# Mutating an antibody Fv against a RelE family toxin

The target was a RelE family toxin from a type II toxin-antitoxin system of Rhodoluna limnophila.

Target sequence: MPQYTVEYRASAQRALLTELPLKIALAAEAFINGPLRENPQRVGKKLGKEFSRLWSARLATYRIIYEIREEQIVIVVVDVRHRAHVYAARRITG

Starting antibody Fv, heavy and light variable domains: VH: QVQLKESGPGLVAPSQSLSITCTVSGLSLENLVINWVRQPPGKGLEWLGMILEDGYTSYNSTLKSRLSISKDNSKSQIFLKMNSLQTIDDARYYCVRLVLFGTFRLYWGQGTLVTVSA VL: QAVVTQESALTTSPGETVTLTCRSSTGAVAGGYIANWVQEKPDHLFTGLIGALGKRNPGVPARFSGSLIGDKAALTITGAQTEDEAIYFCALISQGSAVFGGGTKLTVL

Computed backbone of the complex, before any changes:
């Protein structure tokens, strides 16, 4: 079974290191390194519209926004943001 | 394998500026979070600041006015500048990689010794 | 600014279990900080041991474990070895900054 490596874009780095409540940042990292990494398609759902390459997984009132690069077996975590802001264009592009 | 190597001037006169370079090999800077840390002789460790992938920086609040961290992705280098050095700034300076993947783990360079000689 | 306090020195014997602690002046480590542990050996060789949530860095022996006990972070060495004689620092990371403790000198006799 392939085991994904994880990369973090600048928005995700800022969220996890400087912006999120610590409890959420730790929970997000545990989820990213566990369930998300093991089966990124199962634990999340594709976003729609102009964000169709991106996925969203739930973590309490927050969402982990990510891209799956299947050829490289890499998950790219783009952002961790409050569920109210999942479709906000700022900070998630691509 | 990712390696971090610091290089600096060795000796610096009081009141002058310090520049230290961290050269990263084995990986591009694209996803790296780099911290600067120093250890004065016979003392503990002091965190100086960090730089994120996009150039965002955060600094030790007590040293912030004298510090600047920057990077050059094309050369795989991260830079620490510190102004107005005094003998209290004698230390071994380290670049330290923070790996978010795998739960915020730290990987250390070998450090470079800086002495502020009167 | 937080002051991070560690025991200045501890002595143990090969095969014994020893626990080093790390405390913040501003509050409990749990819920306030990410705790990391780092080992310093001669000459100025620093090796990351434990990351967040008690996770060992790759290659770190299983006898090292990290945990949260009460208001402190803890590094436990279960079955200490003579090569574990070193200085151990904790780093408490929060909100884009970090503070190191003063270090614990562990002697293994």
């Amino acid at each position: 079974m392939p085991q994904y490596t994880v990369e973090y874009r600048a928005s995700a780095q800022r969220a996890l290191l400087t912006e999120l409540p610590l409890k959420i940042a730790l929970a997000a990292e545990a989820f990213i390194n566990g369930p998300l990494r093991e089966n990124p398609q199962r634990v999340g759902k594709k976003l729609g519209k102009e964000f169709s390459r991106l996925w969203s997984a739930r973590l309490a009132t927050y969402r982990i926004i990510y891209e799956i690069r299947e050829e490289q077996i890499v998950i790219v975590v783009v952002d961790v943001r409050h569920r109210a802001h999942v479709y906000a264009a700022r900070r998630i592009t691509g | 394998q990712v390696q971090l190597k610091e290089s600096g001037p060795g000796l610096v006169a009081p009141s002058q500026s310090l520049s230290i370079t961290c050269t990263v090999s084995g990986l591009s800077l694209e996803n790296l979070v780099i911290n600067w840390v120093r250890q004065p002789p016979g003392k503990g460790l002091e965190w100086l600041g960090m730089i994120l992938e996009d150039g965002y920086t955060s600094y030790n609040s007590t040293l912030k006015s004298r510090l600047s961290i920057s990077k050059d992705n094309s050369k795989s280098q991260i830079f620490l500048k510190m102004n107005s050095l005094q003998t209290i700034d004698d230390a071994r300076y380290y670049c330290v990689r923070l790996v978010l993947f795998g739960t915020f783990r730290l990987y250390w360079g070998q450090g470079t010794l800086v002495t502020v000689s009167a | 600014q937080a002051v991070v306090t560690q025991e200045s020195a501890l002595t143990t014997s090969p095969g014994e279990t020893v626990t080093l602690t790390c405390r913040s002046s501003t509050g409990a480590v749990a819920g306030g900080y990410i705790a990391n542990w780092v080992q310093e050996k001669p000459d100025h060789l620093f090796t990351g041991l434990i990351g967040a949530l008690g996770k060992r860095n790759p290659g770190v022996p299983a006898r090292f474990s990290g945990s949260l006990i009460g208001d402190k972070a803890a590094l436990t060495i279960t079955g200490a070895q003579t090569e574990d004689e070193a200085i151990y620092f904790c780093a408490l990371i929060s909100q884009g900054s970090a503070v190191f403790g003063g270090g614990t000198k562990l002697t293994v006799l």

The site was mostly helical, running from A10 to N33, with an adjoining strand at V6 to Y8. Antibody residues are marked heavy or light and numbered sequentially along each chain; unmarked residues are the toxin's. All structures and binding outcomes were computed predictions, not measurements. Each variant was compared with the baseline, the best design so far.

## Heavy E to T at position 30

Heavy E30, in CDR-H1, had no stable contact with the toxin. Predicted binding was essentially unchanged, and the baseline stood. Threonine found no partner either.

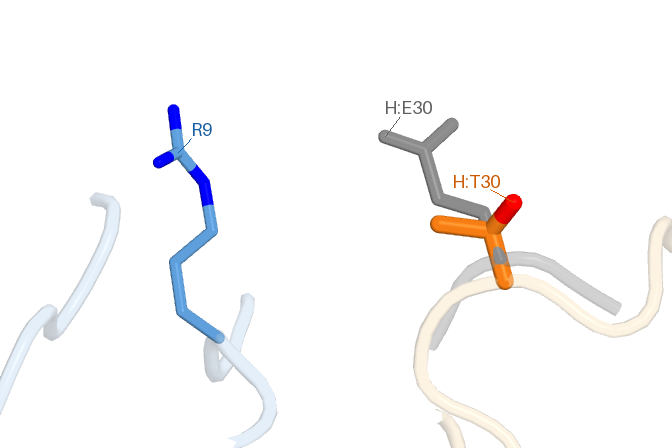
Heavy E to T at position 30 near R9, with the old side chain gray, the new one orange and toxin residues blue. In every panel, a dashed line is a polar contact in that particular model; some don't hold up in repeat predictions, and the text doesn't count them.

## Heavy L to S at position 98, F to I at 101, G to P at 102; light G to F at 96

Heavy L98 touched L17, and heavy F101 touched T5, V6 and R37. The backbones of heavy G102 and light G96 hydrogen-bonded to E29 and L17, respectively. The predicted loss was large. The variant could not be placed reliably; replacing two glycines may have distorted the loops, but no mutation was isolated.

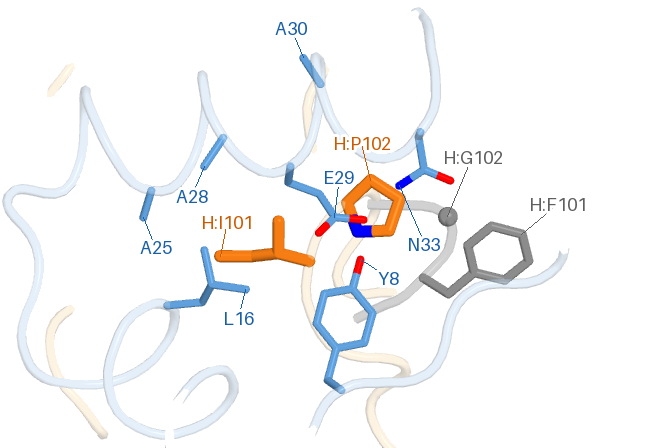
Heavy F to I at position 101 and G to P at 102, overlaid on the baseline pose near Y8, E29 and N33.

## Heavy V to F at position 33

Heavy V33 lay against Q13 and L17. The mutation was predicted to impair binding. Phenylalanine kept only L17, and contacts shifted elsewhere, suggesting that the ring was too bulky.

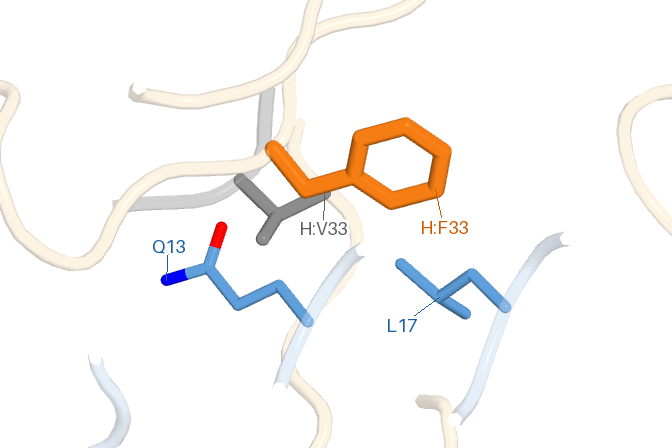
Heavy V to F at position 33, with Q13 and L17.

## Heavy E to A at position 30, L to P at 52; light G to A at 31, L to I at 53

Heavy L52 touched Q13 and R14, light L53 touched L26, and light G31 grazed L22; heavy E30 had no partner. Predicted binding fell sharply, leaving no dependable pose. Proline, which restricts the backbone, may have deformed CDR-H2.

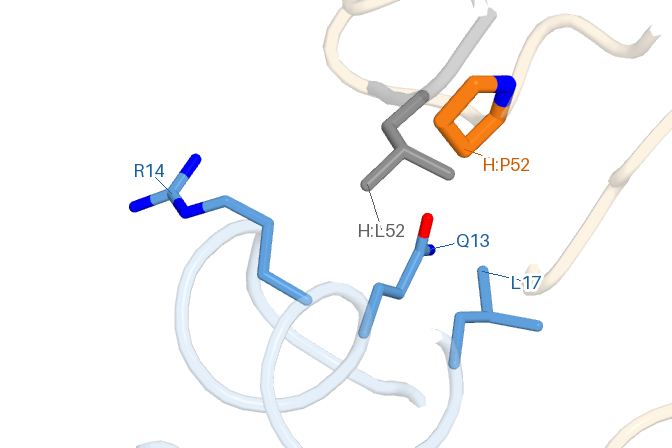
Heavy L to P at position 52, with Q13, R14 and L17.

## Heavy D to E at position 54, G to E at 102

Heavy D54 touched A10 and formed a salt bridge with R14, while heavy G102 hydrogen-bonded to E29. Predicted binding was reduced. Both polar links disappeared. The longer acid may have fitted R14 poorly, and heavy E102 may have repelled E29.

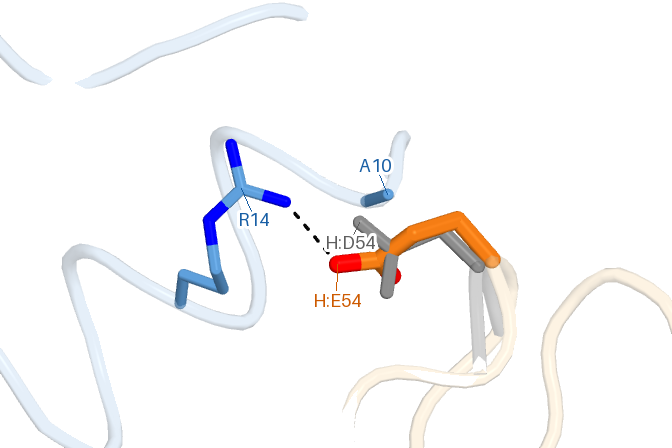
Heavy D to E at position 54, with A10 and R14.

## Heavy T to G at position 103; light I to L at 93

Heavy T103, in CDR-H3, rested on E29 and bonded to it through the backbone; light I93 made no lasting contact. This pair gave a predicted gain and became the baseline. Glycine kept only the hydrogen bond, and light L93 found no steady partner, so these contacts did not explain the gain.

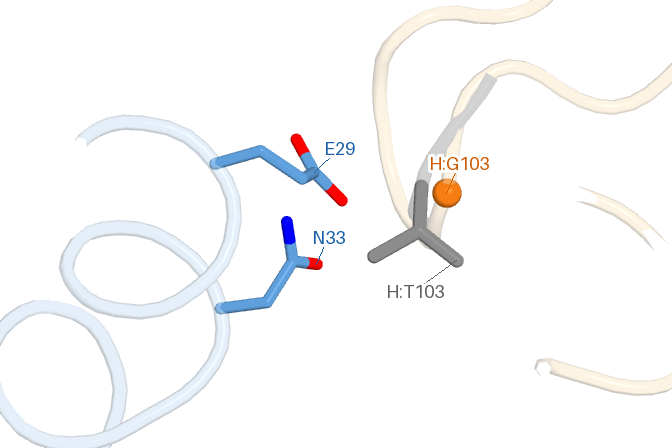
Heavy T to G at position 103, with E29 and N33.

## Heavy L to I at position 32, L to P at 52, G to A at 102; light A to L at 52

Heavy L52 touched Q13 and R14, and heavy G102 bonded to E29. Heavy L32 grazed Q13, as light A52 did L26. A large predicted loss followed. Light L52 reached L26 and E29, but heavy A102 lacked the hydrogen bond, and packing on R14, L17 and T18 thinned. Proline was again a plausible cause.

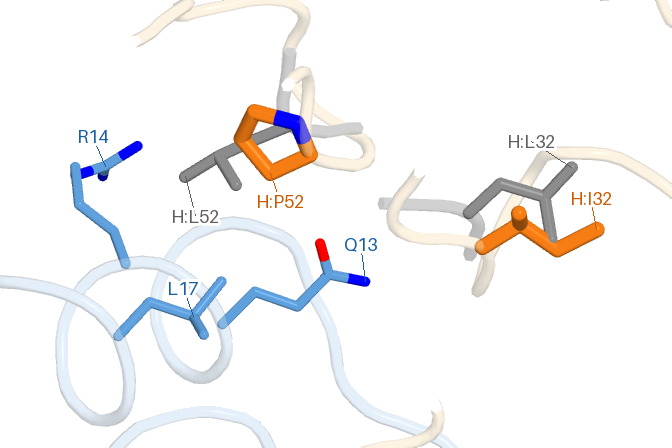
Heavy L to P at position 52 and L to I at 32, with Q13, R14 and L17.

## Heavy L to Q at position 32

Heavy L32 only brushed Q13. Glutamine was predicted to improve binding and was carried forward. It also just brushed Q13, while heavy Y56 lost T18, leaving the gain without a clear explanation.

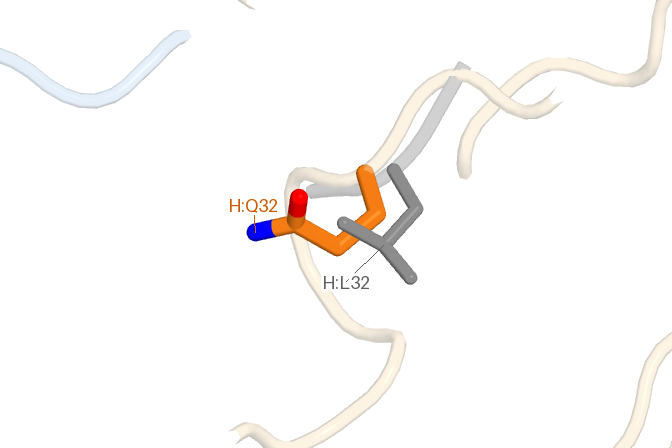
Heavy L to Q at position 32, with no toxin residue close enough to draw.

## Light G to E at position 31

Light G31, in CDR-L1, skimmed L22. Predicted binding stayed about level, and glycine remained. Glutamate made the same marginal contact, probably too peripheral to matter.

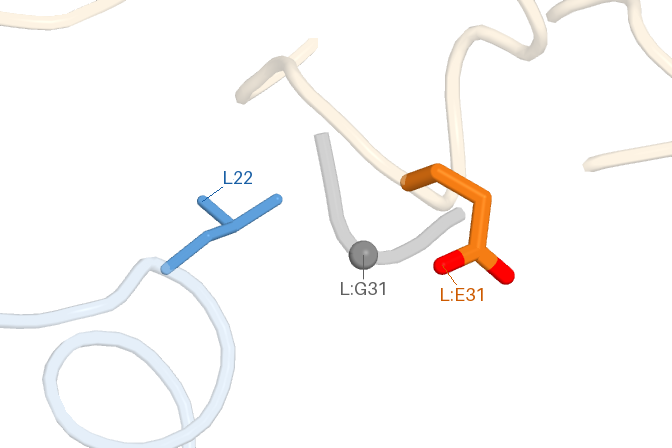
Light G to E at position 31, with L22.

## Heavy L to Y at position 52, L to G at 100; light G to Y at 31, L to K at 53

Heavy L100 nestled among Y8, Q13, L16 and L17, and heavy L52 met Q13 and R14. Light G31 grazed L22, and light L53 touched L26. Predicted binding was greatly reduced, with no trustworthy pose. Removing the heavy L100 side chain plausibly left a hydrophobic gap, though the other mutations may have contributed.

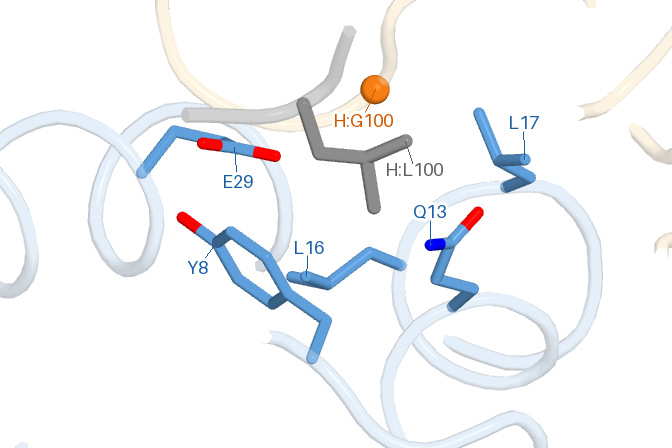
Heavy L to G at position 100, with Y8, Q13, L16 and L17.

## Heavy F to W at position 101, G to H at 102; light G to V at 31, I to M at 34

Heavy F101 touched T5, V6 and R37, and heavy G102 bonded to E29. Light I34 covered L22 and L26, with light G31 skimming L22. The result was a predicted loss. Heavy W101 lost R37, although heavy H102 added a hydrogen bond to N33 and light V31 met L22 and K23. The added contacts may have come with strain.

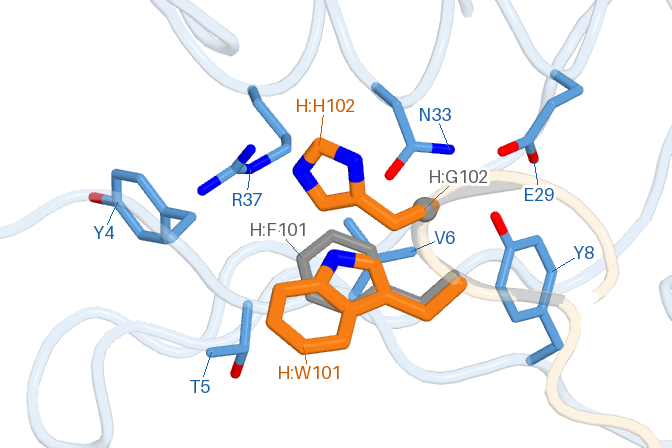
Heavy F to W at position 101 and G to H at 102, with T5, V6, E29, N33 and R37.

## Heavy F to S at position 101; light L to R at 53, S to A at 94, Q to I at 95

Heavy F101 lay on T5, V6 and R37, and light L53 on L26. Light Q95 grazed L17, T18 and L20; light S94 had no partner. Predicted binding was improved, and all four mutations entered the baseline.

Heavy S101 hydrogen-bonded to N33, while light R53 formed a salt bridge with E29 and touched A30. Light I95 packed against T18 and L22, with light A94 brushing L17 and L22. Charge pairing and hydrophobic packing could both have helped, but their effects were not separated.

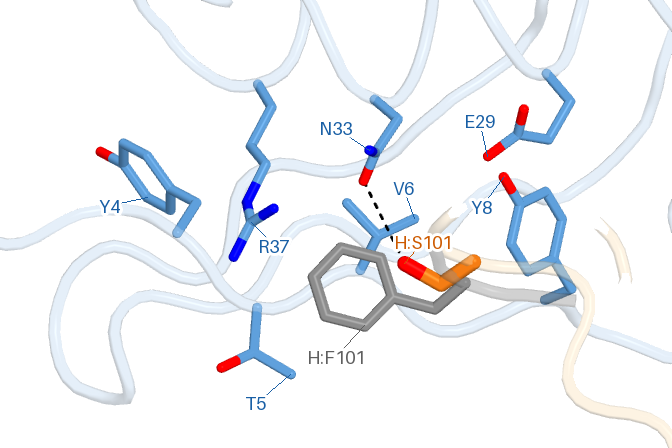
Heavy F to S at position 101, with T5, V6, N33 and R37.

## Heavy E to H at position 53

Heavy E53, in CDR-H2, formed a salt bridge with R9 and hydrogen bonds with Q13 and the A10 backbone. Histidine was predicted to impair binding severely. It touched A10 but kept only the Q13 bond. Lost charge pairing, an ill-fitting ring, or both may have been responsible.

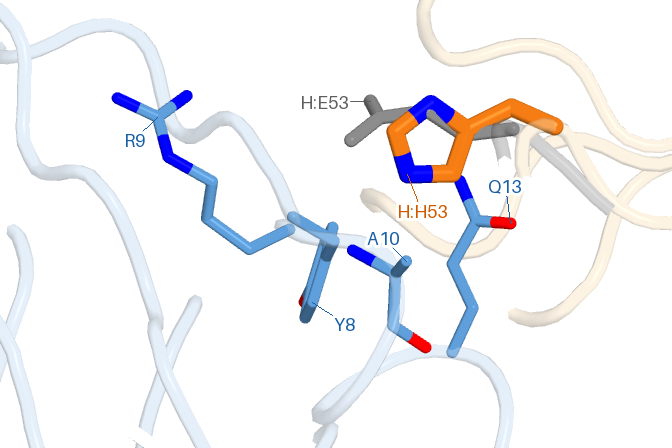
Heavy E to H at position 53, with R9, A10 and Q13.

## Heavy N to M at position 31, Q to T at 32, V to N at 33, G to N at 102

Heavy N31 touched E7 and bonded to Q13, which heavy Q32 grazed. Heavy V33 met Q13 and L17, and heavy G102 bonded to E29. Predicted binding declined. The E29 bond survived, but CDR-H1 loosened around E7 and Q13, and heavy E53 lost its salt bridge, suggesting a disturbance across neighboring loops.

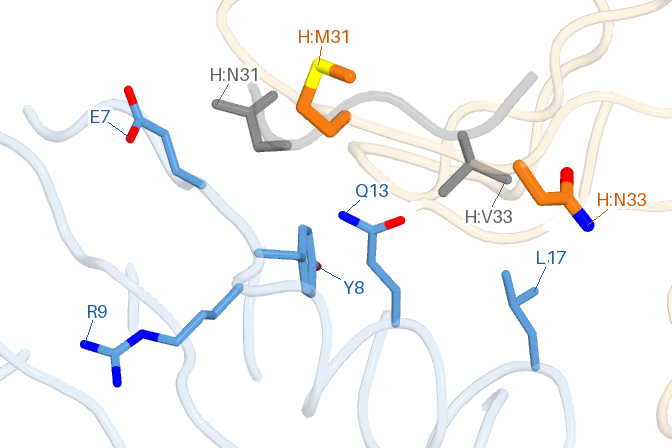
Heavy N to M at position 31 and V to N at 33, with E7, Q13 and L17.

## Heavy V to E at position 33, Y to N at 56

Heavy V33 contacted Q13 and L17, and heavy Y56 lay against R14. The pair produced a large predicted loss. Heavy E33 kept only L17, and heavy N56 had no stable contact. A charge beside leucine and the missing ring were both likely costs.

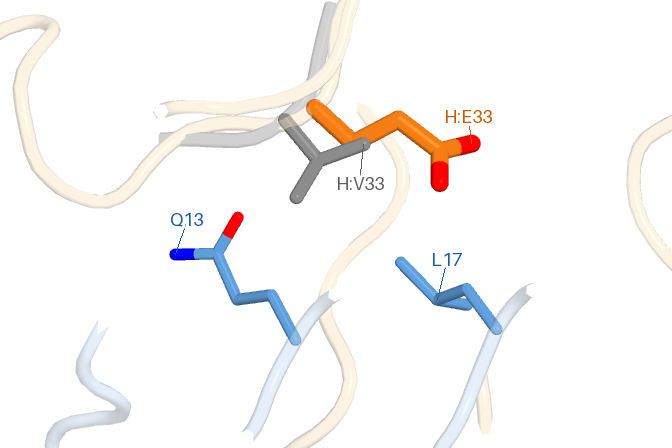
Heavy V to E at position 33, with Q13 and L17.

## Heavy L to I at position 29, Q to E at 32, E to S at 53; light S to G at 97

Heavy E53 engaged R9, A10 and Q13, and heavy Q32 grazed Q13; heavy L29 and light S97 had no partners. Predicted binding was roughly unchanged, so the baseline stayed. Heavy S53 lost R9 and A10 but added a hydrogen bond to Q13. The salt bridge thus seemed dispensable, at least in this combination.

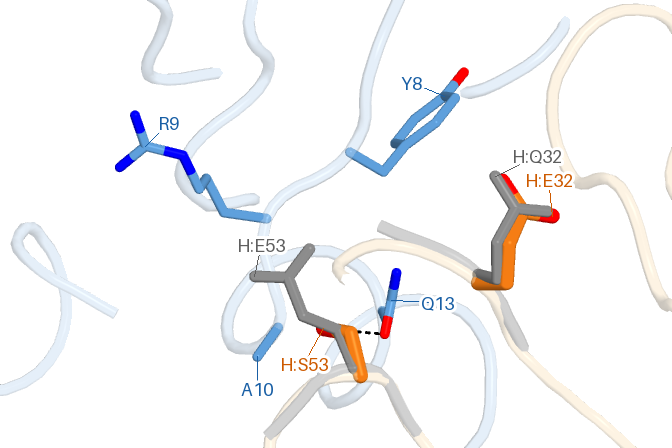
Heavy E to S at position 53 and Q to E at 32, with R9, A10 and Q13.

## Heavy Y to T at position 56

Heavy Y56 rested against R14. Predicted binding was reduced. Threonine scarcely reached R14, suggesting that the long arginine side chain favored a broad aromatic partner.

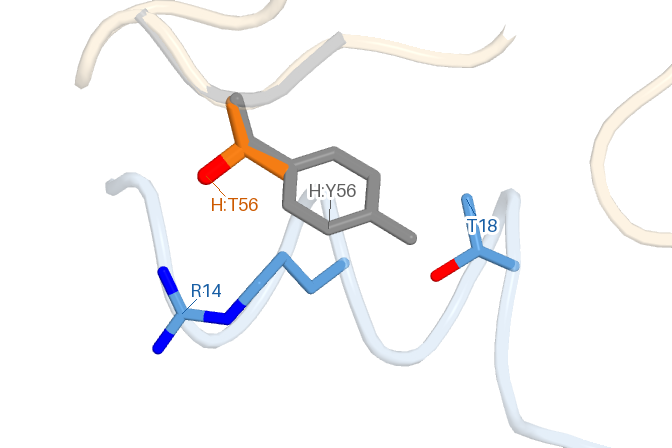
Heavy Y to T at position 56, with R14 and T18.

## Heavy E to W at position 30, L to F at 100; light G to M at 31, L to I at 93

Heavy L100 touched Y8, L16 and L17, while the other three made marginal contact at most. Predicted binding was about the same, and the mutations were not kept. Heavy F100 retained those partners and added Q13, and light M31 reached K23. The hydrophobic patch apparently tolerated a ring.

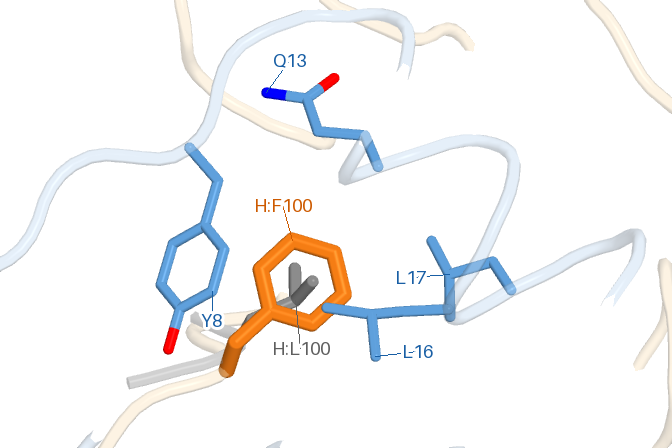
Heavy L to F at position 100, with Y8, Q13, L16 and L17.

## The final design and what this target wants

The best design carried heavy L to Q at position 32, F to S at 101 and T to G at 103, with light L to R at 53, I to L at 93, S to A at 94 and Q to I at 95. Its interface was modelled with confidence, and its predicted gain over the start was large.

Final sequence: VH: QVQLKESGPGLVAPSQSLSITCTVSGLSLENQVINWVRQPPGKGLEWLGMILEDGYTSYNSTLKSRLSISKDNSKSQIFLKMNSLQTIDDARYYCVRLVLSGGFRLYWGQGTLVTVSA VL: QAVVTQESALTTSPGETVTLTCRSSTGAVAGGYIANWVQEKPDHLFTGLIGARGKRNPGVPARFSGSLIGDKAALTITGAQTEDEAIYFCALLAIGSAVFGGGTKLTVL

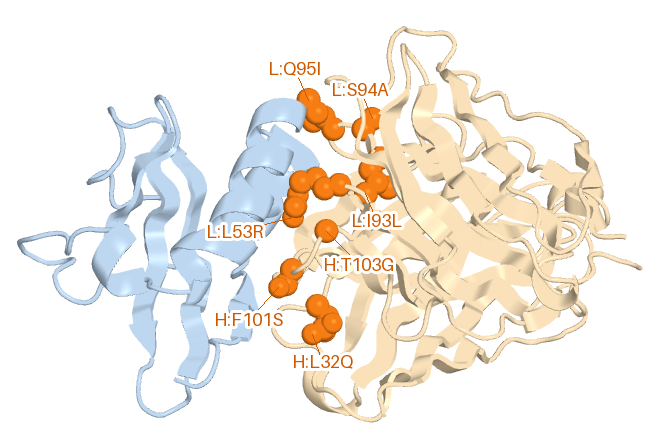
The final complex, with the toxin pale blue, the antibody pale orange and mutated side chains as orange spheres.

The predictions favored hydrophobic cover around L17, from a compact heavy V33 and the larger heavy L98, L100 and F104. Light I34 and I95 extended that cover to L26 and L22. Around R14, they favored an acid, a leucine and a ring: heavy D54, L52 and Y56. Heavy position 53 suited glutamate or, in one combination, a small hydrogen-bonding serine.

At E29, the favored arrangement combined positive light R53 with backbone hydrogen bonds from heavy G102 and G103. Polar heavy S101 bonded to N33, and light G96 to the L17 backbone.

The predictions disfavored phenylalanine at heavy 33, histidine at heavy 53 and removing the ring at heavy 56. Polar residues at heavy 33, glycine at heavy 100 and every tested replacement of heavy L52 or G102 also accompanied predicted losses, though only alongside other mutations.